Scientist: The target is a 4'-phosphopantetheinyl transferase superfamily protein from Alicyclobacillus, with this sequence: MELYIMDNYDPHIHRTQGIVPIVFRNFYGQDVSLEKLPAGKPKIRESLGFDFNISHADKMMICGVTRHGMIGVDIEKVTNIDVSIASEFLTHEERHFLMRNGNGNVDDFFRLWTLKEAFVKAIGTGITDDLKAIQFDESVLHQASFSLKEWHFRTLMLGNYRVSICTSEPQDELRFIPLAL

The starting minibinder is: MTREEVKKRAEELIEEIEERLPSMNEPSQELFKIIFTLFERNIRNKEALERIVSKLEKLLSKIKQ

Predicted structure:
Amino acid sequence: MELYIMDNYDPHIHRTQGIVPIVFRNFYGQDVSLEKLPAGKPKIRESLGFDFNISHADKMMICGVTRHGMIGVDIEKVTNIDVSIASEFLTHEERHFLMRNGNGNVDDFFRLWTLKEAFVKAIGTGITDDLKAIQFDESVLHQASFSLKEWHFRTLMLGNYRVSICTSEPQDELRFIPLAL
Amino acid sequence: MTREEVKKRAEELIEEIEERLPSMNEPSQELFKIIFTLFERNIRNKEALERIVSKLEKLLSKIKQ
């Protein structure tokens, strides 16, 4: 599974419809076109056995690609937000362990947020995006890689950005590939 | 209020915050981005929209101080 990383993202220059076909041509030797779904994530029109997902925050863009099942990715810049305002949409259990030692840790918040966002994006339907539909236990605050039911998660920092990945099937090595465009 | 009325109130608050976005500090901009994402994900859920309106009102009040 590959994570393509652009650190010069500019929304006025870099568009999903241009970037993703370049990735598939350059790294997979495939000419692809994107299908716009009414309420779901973009998908490759051609039936090639790939799935991908894209996310951006500030100057960063990431594109995750897999040959094995579905993928969702999320990137957020970790900033000192008011966690008490932002955490209300977590499950009661998650709010409890996030807030146990004071006002809530922002890194733990963005870890939980990006994990949930990656999960919803891996499903890709857009019909019901209930972030409470998946319940993480406290152990995920100390794990870079774990599974929950059939879903597989990875989370990491890229500088001051939290990145999370969710897949519907087990993956081999996660490879990081700089994208210069 | 109906779901549509709550949604409309949220949209009004979002627009007012967006007008102030360039003058907001980075934590406030990021918090708004998160609340906006939650708005989009909960557009069919009246109770969630009511909580989102409350959060938007709090953020706007802090921006205006």

Colleague: All the structures and binding effects we discuss are computed rather than measured.

Scientist: What happens on changing the binder's arginine 41 to serine?

Colleague: The mutant ranks far lower than the starting sequence. Arg41, in the binder's second helix, forms a salt bridge with the target's Glu117 and rests against Val120. Serine is short and uncharged, and with it the binder has no reliable predicted pose.

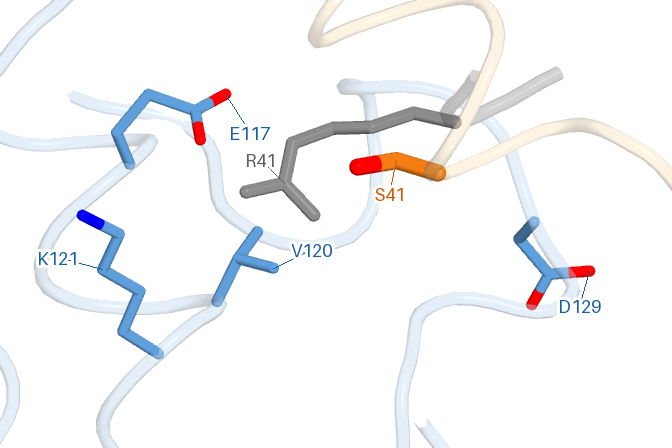
Arginine 41 to serine near the target's Glu117 and Val120, with the old side chain gray, the new one orange and target residues blue. Here and below, any dashes link polar atoms that lie close in one sampled model; the text goes by what most predictions agree on, which may be fewer bonds.

Scientist: And arginine 41 to glutamine?

Colleague: This is predicted to impair binding severely. Gln41 hydrogen bonds to the target's Glu117, but the salt bridge and the Val120 contact are gone. A neutral hydrogen bond seems a poor substitute for them.

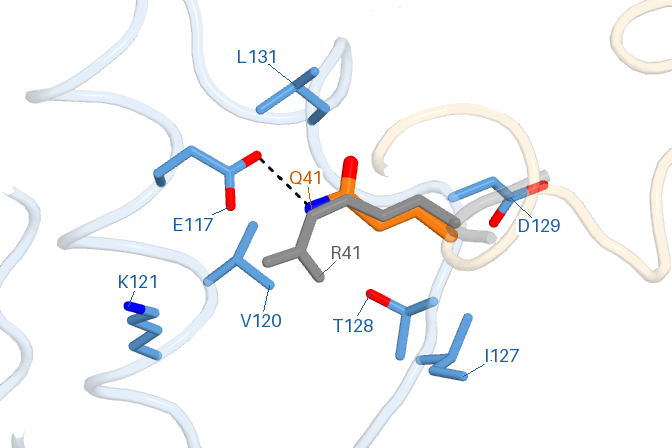
Arginine 41 to glutamine, with the target's Glu117, Val120 and Asp129.

Scientist: What about arginine 41 to isoleucine?

Colleague: It underperforms badly in silico, with no trustworthy pose. Isoleucine might suit the target's nonpolar Val120, but it offers Glu117 no charged partner. The starting design remains the parent sequence.

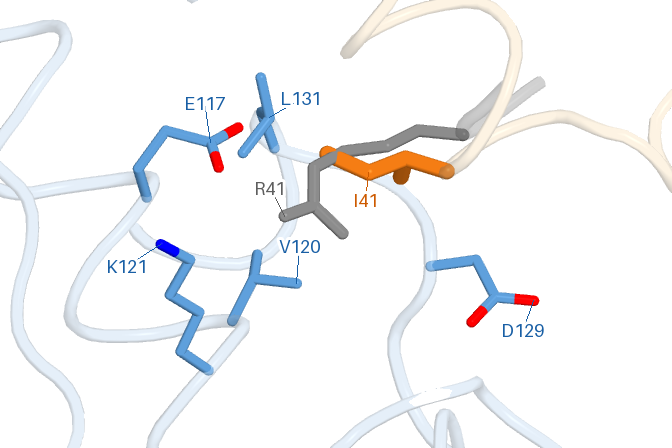
Arginine 41 to isoleucine, with the target's Glu117 and Val120.

Scientist: How about serine 23 to glycine together with isoleucine 34 to leucine?

Colleague: The pair ranks higher and becomes the parent sequence. Position 23, in the first helix, has no lasting target contact either way. Leu34, in the second, keeps isoleucine's contacts with the target's Phe109, Phe110 and Trp113 and also reaches Glu76. Elsewhere, the binder's Ile35 meets Phe89 and its Asn42 hydrogen bonds to the backbone of Asp129, while its Thr37 leaves Trp113. Leucine may fit the aromatic patch better, but neither change can be credited alone.

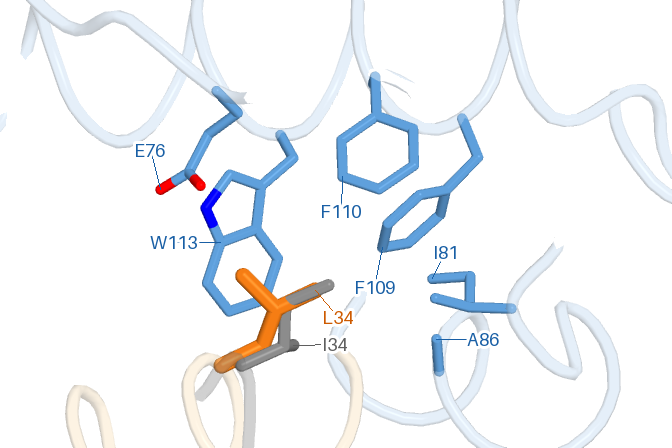
Isoleucine 34 to leucine, with the target's Phe109, Phe110 and Trp113.

Scientist: What do proline 27 to lysine and leucine 31 to histidine do together?

Colleague: They are predicted to be tolerated, with no real gain, so the parent sequence stays. Both lie in the second helix. Lys27 touches the target's Asn80, as proline does, and adds Ile81. His31 keeps Ile85 but loses leucine's contacts with Ile81 and Ala86. The pose shifts, pulling the binder's Ile35 and Leu38 off Phe89 while its Lys33 pairs with Glu76. Gains and losses may cancel.

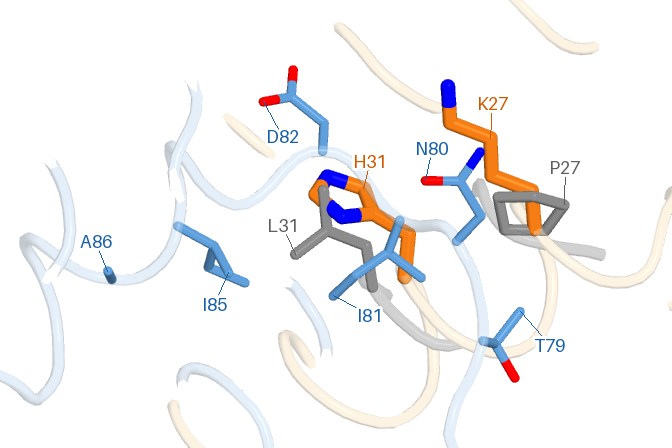
Proline 27 to lysine and leucine 31 to histidine, with the target's Asn80, Ile81 and Ile85.

Scientist: And proline 27 to serine by itself?

Colleague: That ranks lower. Serine hydrogen bonds to the backbone of the target's Asn80 instead of nestling against that residue, and the binder's Leu31 loses Ile81. Close packing, which proline and lysine both supply, may matter more here than a hydrogen bond.

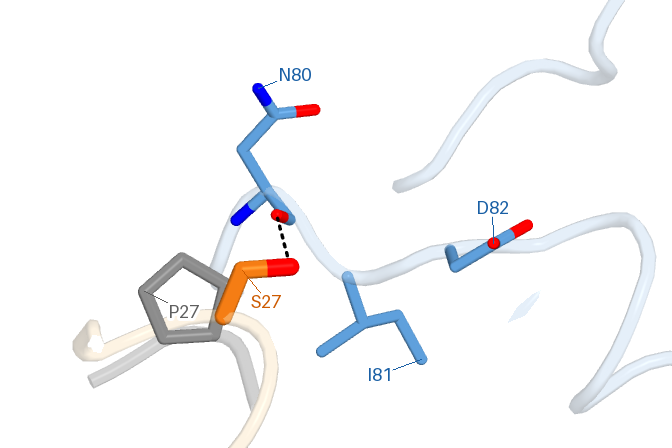
Proline 27 to serine, with the target's Asn80 and Ile81.

Scientist: Suppose we combine glutamate 26 to glutamine with proline 27 to asparagine?

Colleague: That is predicted to be very damaging. The binder's Glu26 has a salt bridge to the target's Lys77, whereas Gln26 holds no steady contact. Asn27 still touches Asn80 and hydrogen bonds to its backbone, but the binder's Arg41 slips off Val120 and nears the positive Lys121. Losing the charge pair could contribute, though the two changes cannot be separated.

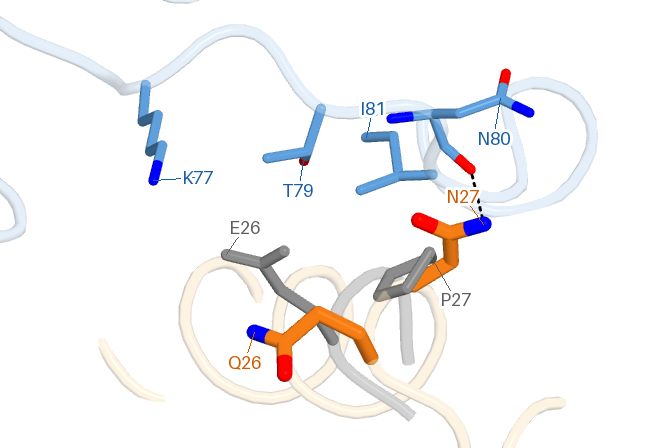
Glutamate 26 to glutamine and proline 27 to asparagine, with the target's Lys77 and Asn80.

Scientist: How does arginine 41 to phenylalanine fare?

Colleague: It ranks far below the parent sequence, and the binder cannot be placed with confidence. An aromatic ring supplies bulk but cannot form the salt bridge to the target's Glu117. Together with the other replacements, this suggests the site needs a long, positive side chain.

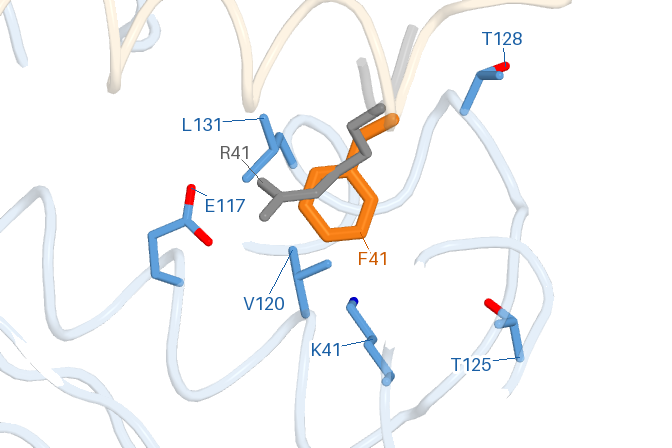
Arginine 41 to phenylalanine, with the target's Glu117 and Val120.

Scientist: What about isoleucine 35 to alanine with isoleucine 52 to arginine?

Colleague: The mutant underperforms in silico. Ala35 still touches the target's Phe89, with a smaller side chain. Ile52, in the third helix, only grazes Phe89, while Arg52 forms a salt bridge and a backbone hydrogen bond with Asp129. However, the pose moves, and the binder's Glu26, Pro27 and Asn42 lose their links to Lys77, Asn80 and Asp129, respectively. The new contacts apparently fail to repay that rearrangement.

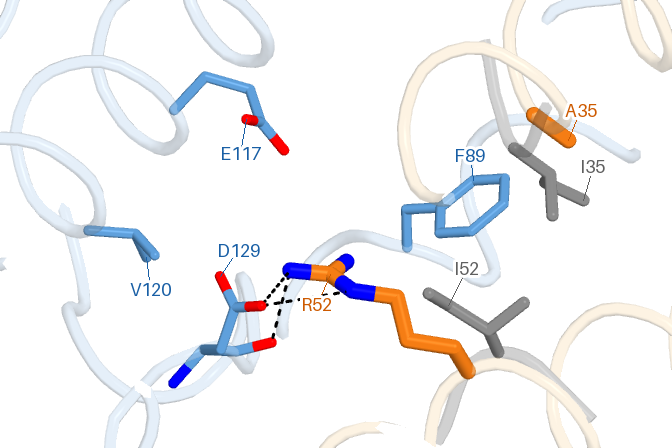
Isoleucine 35 to alanine and isoleucine 52 to arginine, with the target's Phe89 and Asp129 and the old binder laid onto the new pose.

Scientist: And leucine 31 to tyrosine plus asparagine 45 to tyrosine?

Colleague: These are predicted to impair binding greatly, leaving no dependable pose. In the parent sequence, Leu31 lies against the target's Ile81, Ile85 and Ala86, while Asn45, in a binder loop, has no steady contact. Tyrosine may be too large at 31, but either change could be responsible.

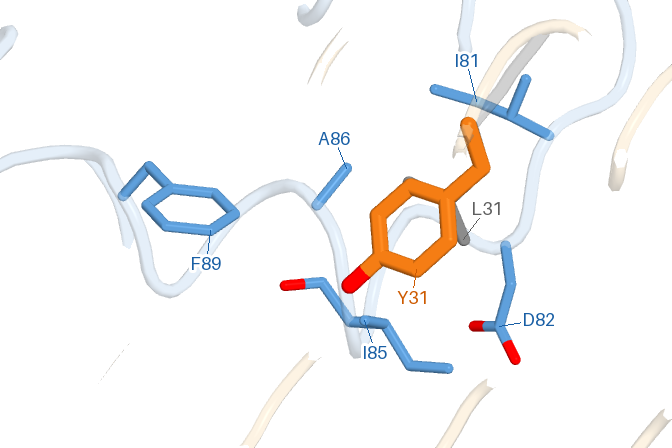
Leucine 31 to tyrosine, with the target's Ile81, Ile85 and Ala86 and the mutant laid onto the earlier pose.

Scientist: What comes of leucine 34 to methionine with arginine 41 to isoleucine?

Colleague: A much lower rank, and the pose is uncertain. The changes affect the binder's contacts with the target's aromatic patch and with Glu117. Ile41 alone is already very damaging in the starting design's predictions, so this says little about methionine.

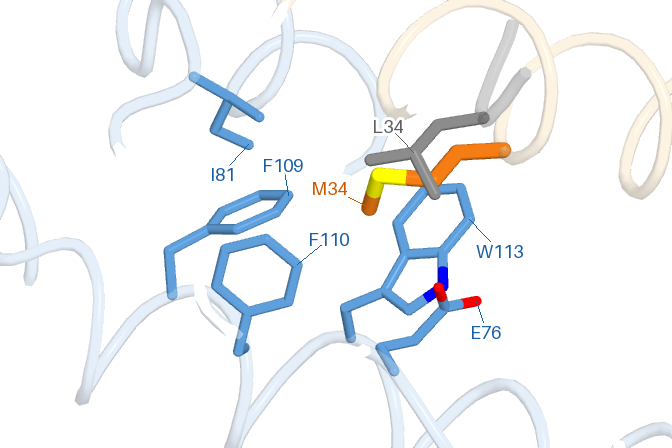
Leucine 34 to methionine, with the target's Phe109, Phe110 and Trp113.

Scientist: How about alanine 48 to lysine?

Colleague: It is predicted to be damaging. Ala48, in the third helix, has no steady contact here. Lys48 forms a salt bridge with the target's Asp130, but the binder's Arg51 loses its own bridge to that residue. Lysine seems merely to displace an existing partner.

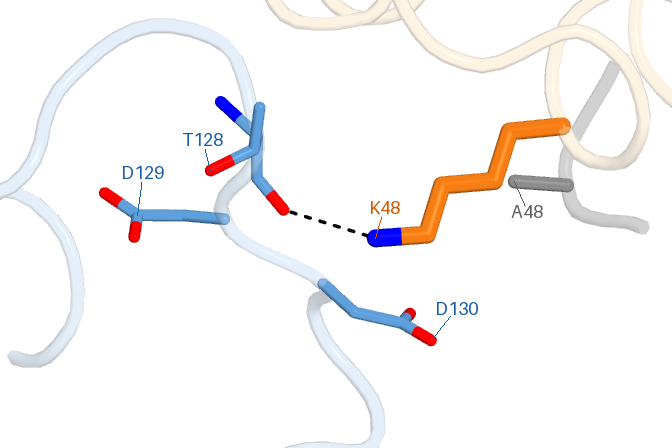
Alanine 48 to lysine, with the target's Asp129 and Asp130.

Scientist: And glutamate 30 to glutamine?

Colleague: This mutant outperforms the parent sequence in silico and takes its place. Glu30, in the second helix, touches the target's Thr79 but sits near Glu76, another negative charge. Gln30 hydrogen bonds to Glu76, Thr79 and the backbone of Lys77, and also lies against Phe110. A neutral amide of similar size probably turns repulsion into attraction.

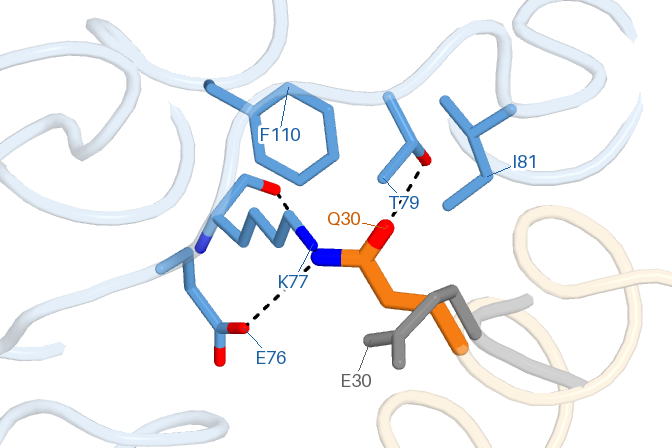
Glutamate 30 to glutamine, with the target's Glu76, Lys77, Thr79 and Phe110.

Scientist: What does alanine 48 to serine do?

Colleague: The rank hardly moves, so alanine stays. In the current parent sequence Ala48 touches the target's Asp129. Serine gives up that contact and the binder's Arg41 picks it up, suggesting that position 48 contributes little.

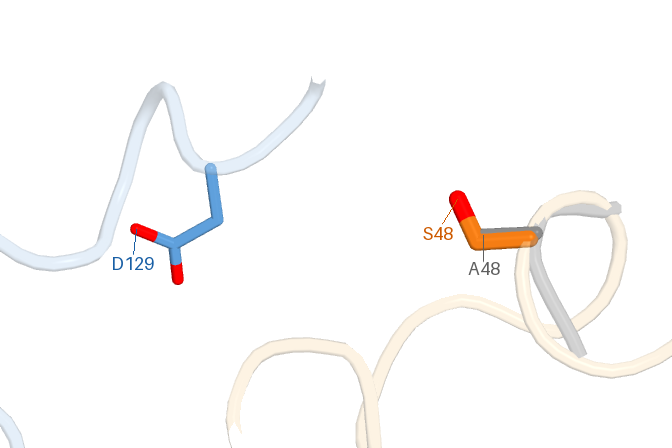
Alanine 48 to serine, with the target's Asp129.

Scientist: And lysine 55 to methionine?

Colleague: It is predicted to improve binding, and it is carried forward. Lys55, in the third helix, lies across the target's Ile85, Glu88 and Phe89, with a salt bridge to Glu88. Methionine keeps those neighbors without the bridge, and the binder's Arg51 now touches Lys132. This largely nonpolar patch seems to prefer a flexible hydrophobic chain to a charged one.

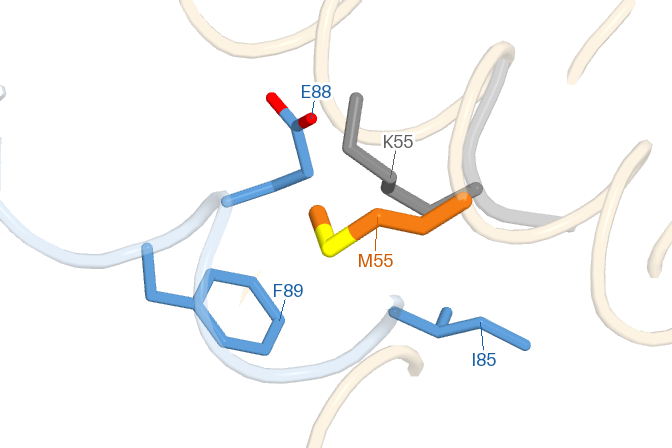
Lysine 55 to methionine, with the target's Ile85, Glu88 and Phe89.

Scientist: What about threonine 37 to lysine?

Colleague: It ranks about level and is not kept. Thr37, in the second helix, only brushes the target's Glu117, while Lys37 forms a salt bridge with Glu76. The contacts do not explain why that brings no gain.

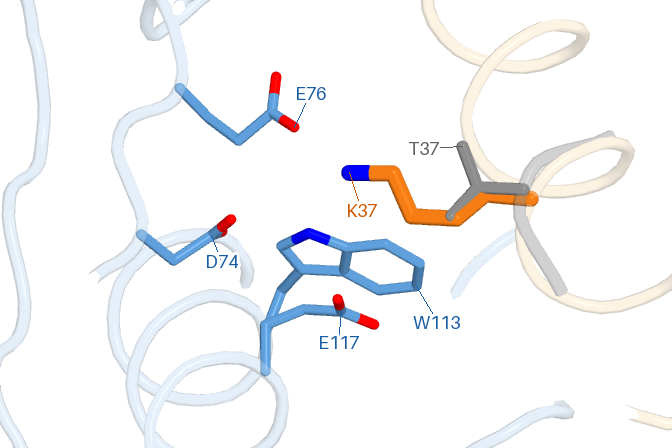
Threonine 37 to lysine, with the target's Glu76 and Glu117.

Scientist: And serine 61 to glutamate?

Colleague: The change is predicted to be neutral, so serine remains. Neither side chain makes a lasting target contact from this spot in the third helix.

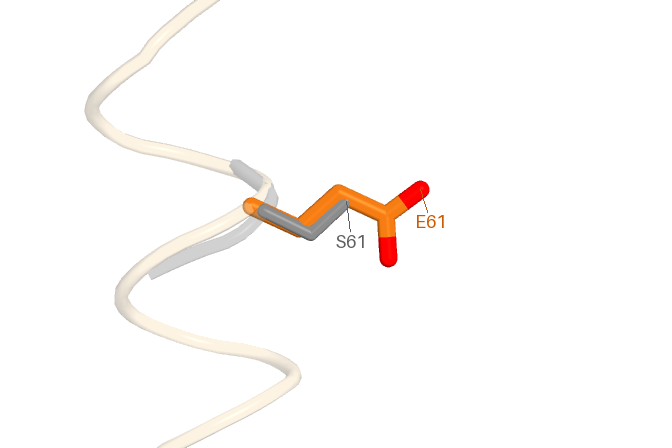
Serine 61 to glutamate, with no target residue close enough to draw.

Scientist: How does leucine 31 to glutamine do?

Colleague: It performs much like the parent sequence in silico and is not adopted. Leu31 touches the target's Ile85 and Ala86, whereas Gln31 lies against Ile81 and Asp82 and hydrogen bonds to the latter's backbone. The pose shifts: the binder's Lys33 pairs with Glu76, but its Pro27 leaves Asn80 and Ile81, and its Gln30 loses the hydrogen bond to Thr79. It looks like an even trade.

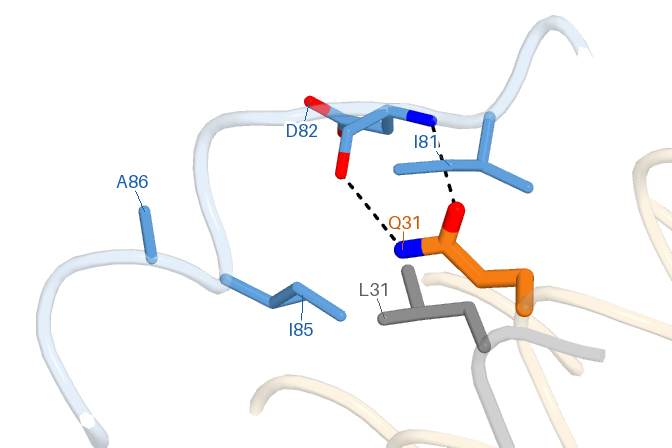
Leucine 31 to glutamine, with the target's Ile81, Asp82, Ile85 and Ala86.

Scientist: Which design is best overall?

Colleague: The one carrying serine 23 to glycine, glutamate 30 to glutamine, isoleucine 34 to leucine and lysine 55 to methionine. It ranks far higher than the start and has a confidently predicted interface. Its sequence is: MTREEVKKRAEELIEEIEERLPGMNEPSQQLFKLIFTLFERNIRNKEALERIVSMLEKLLSKIKQ

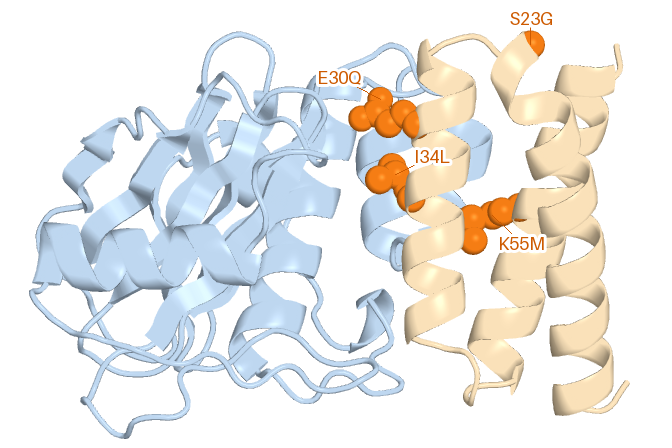
The final complex, with the target pale blue, the binder pale orange and side chains that differ from the start as orange spheres.

Scientist: So what does this target want from a binder?

Colleague: The predictions favor a hydrophobic center built from the second and third helices. The binder's Leu34 meets the target's Phe109 and Trp113, while its Ile35, Leu38 and Met55 gather around Phe89. Position 31, beside the target's Ile85, accepts leucine or glutamine.

Around that center, they favor arginine at binder position 41 for Glu117 and Val120, and a neutral amide at 30 for Glu76 and Thr79. They also support keeping the binder's Pro27 against Asn80 and, less certainly, its Glu26 paired with Lys77.

They argue against uncharged replacements for Arg41, a negative charge at 30, serine at 27, and a lysine at 48 that competes with Arg51. An added salt bridge is not enough in itself: those from binder positions 37, 48 and 52 come with no predicted gain, while giving one up at 55 is predicted to help.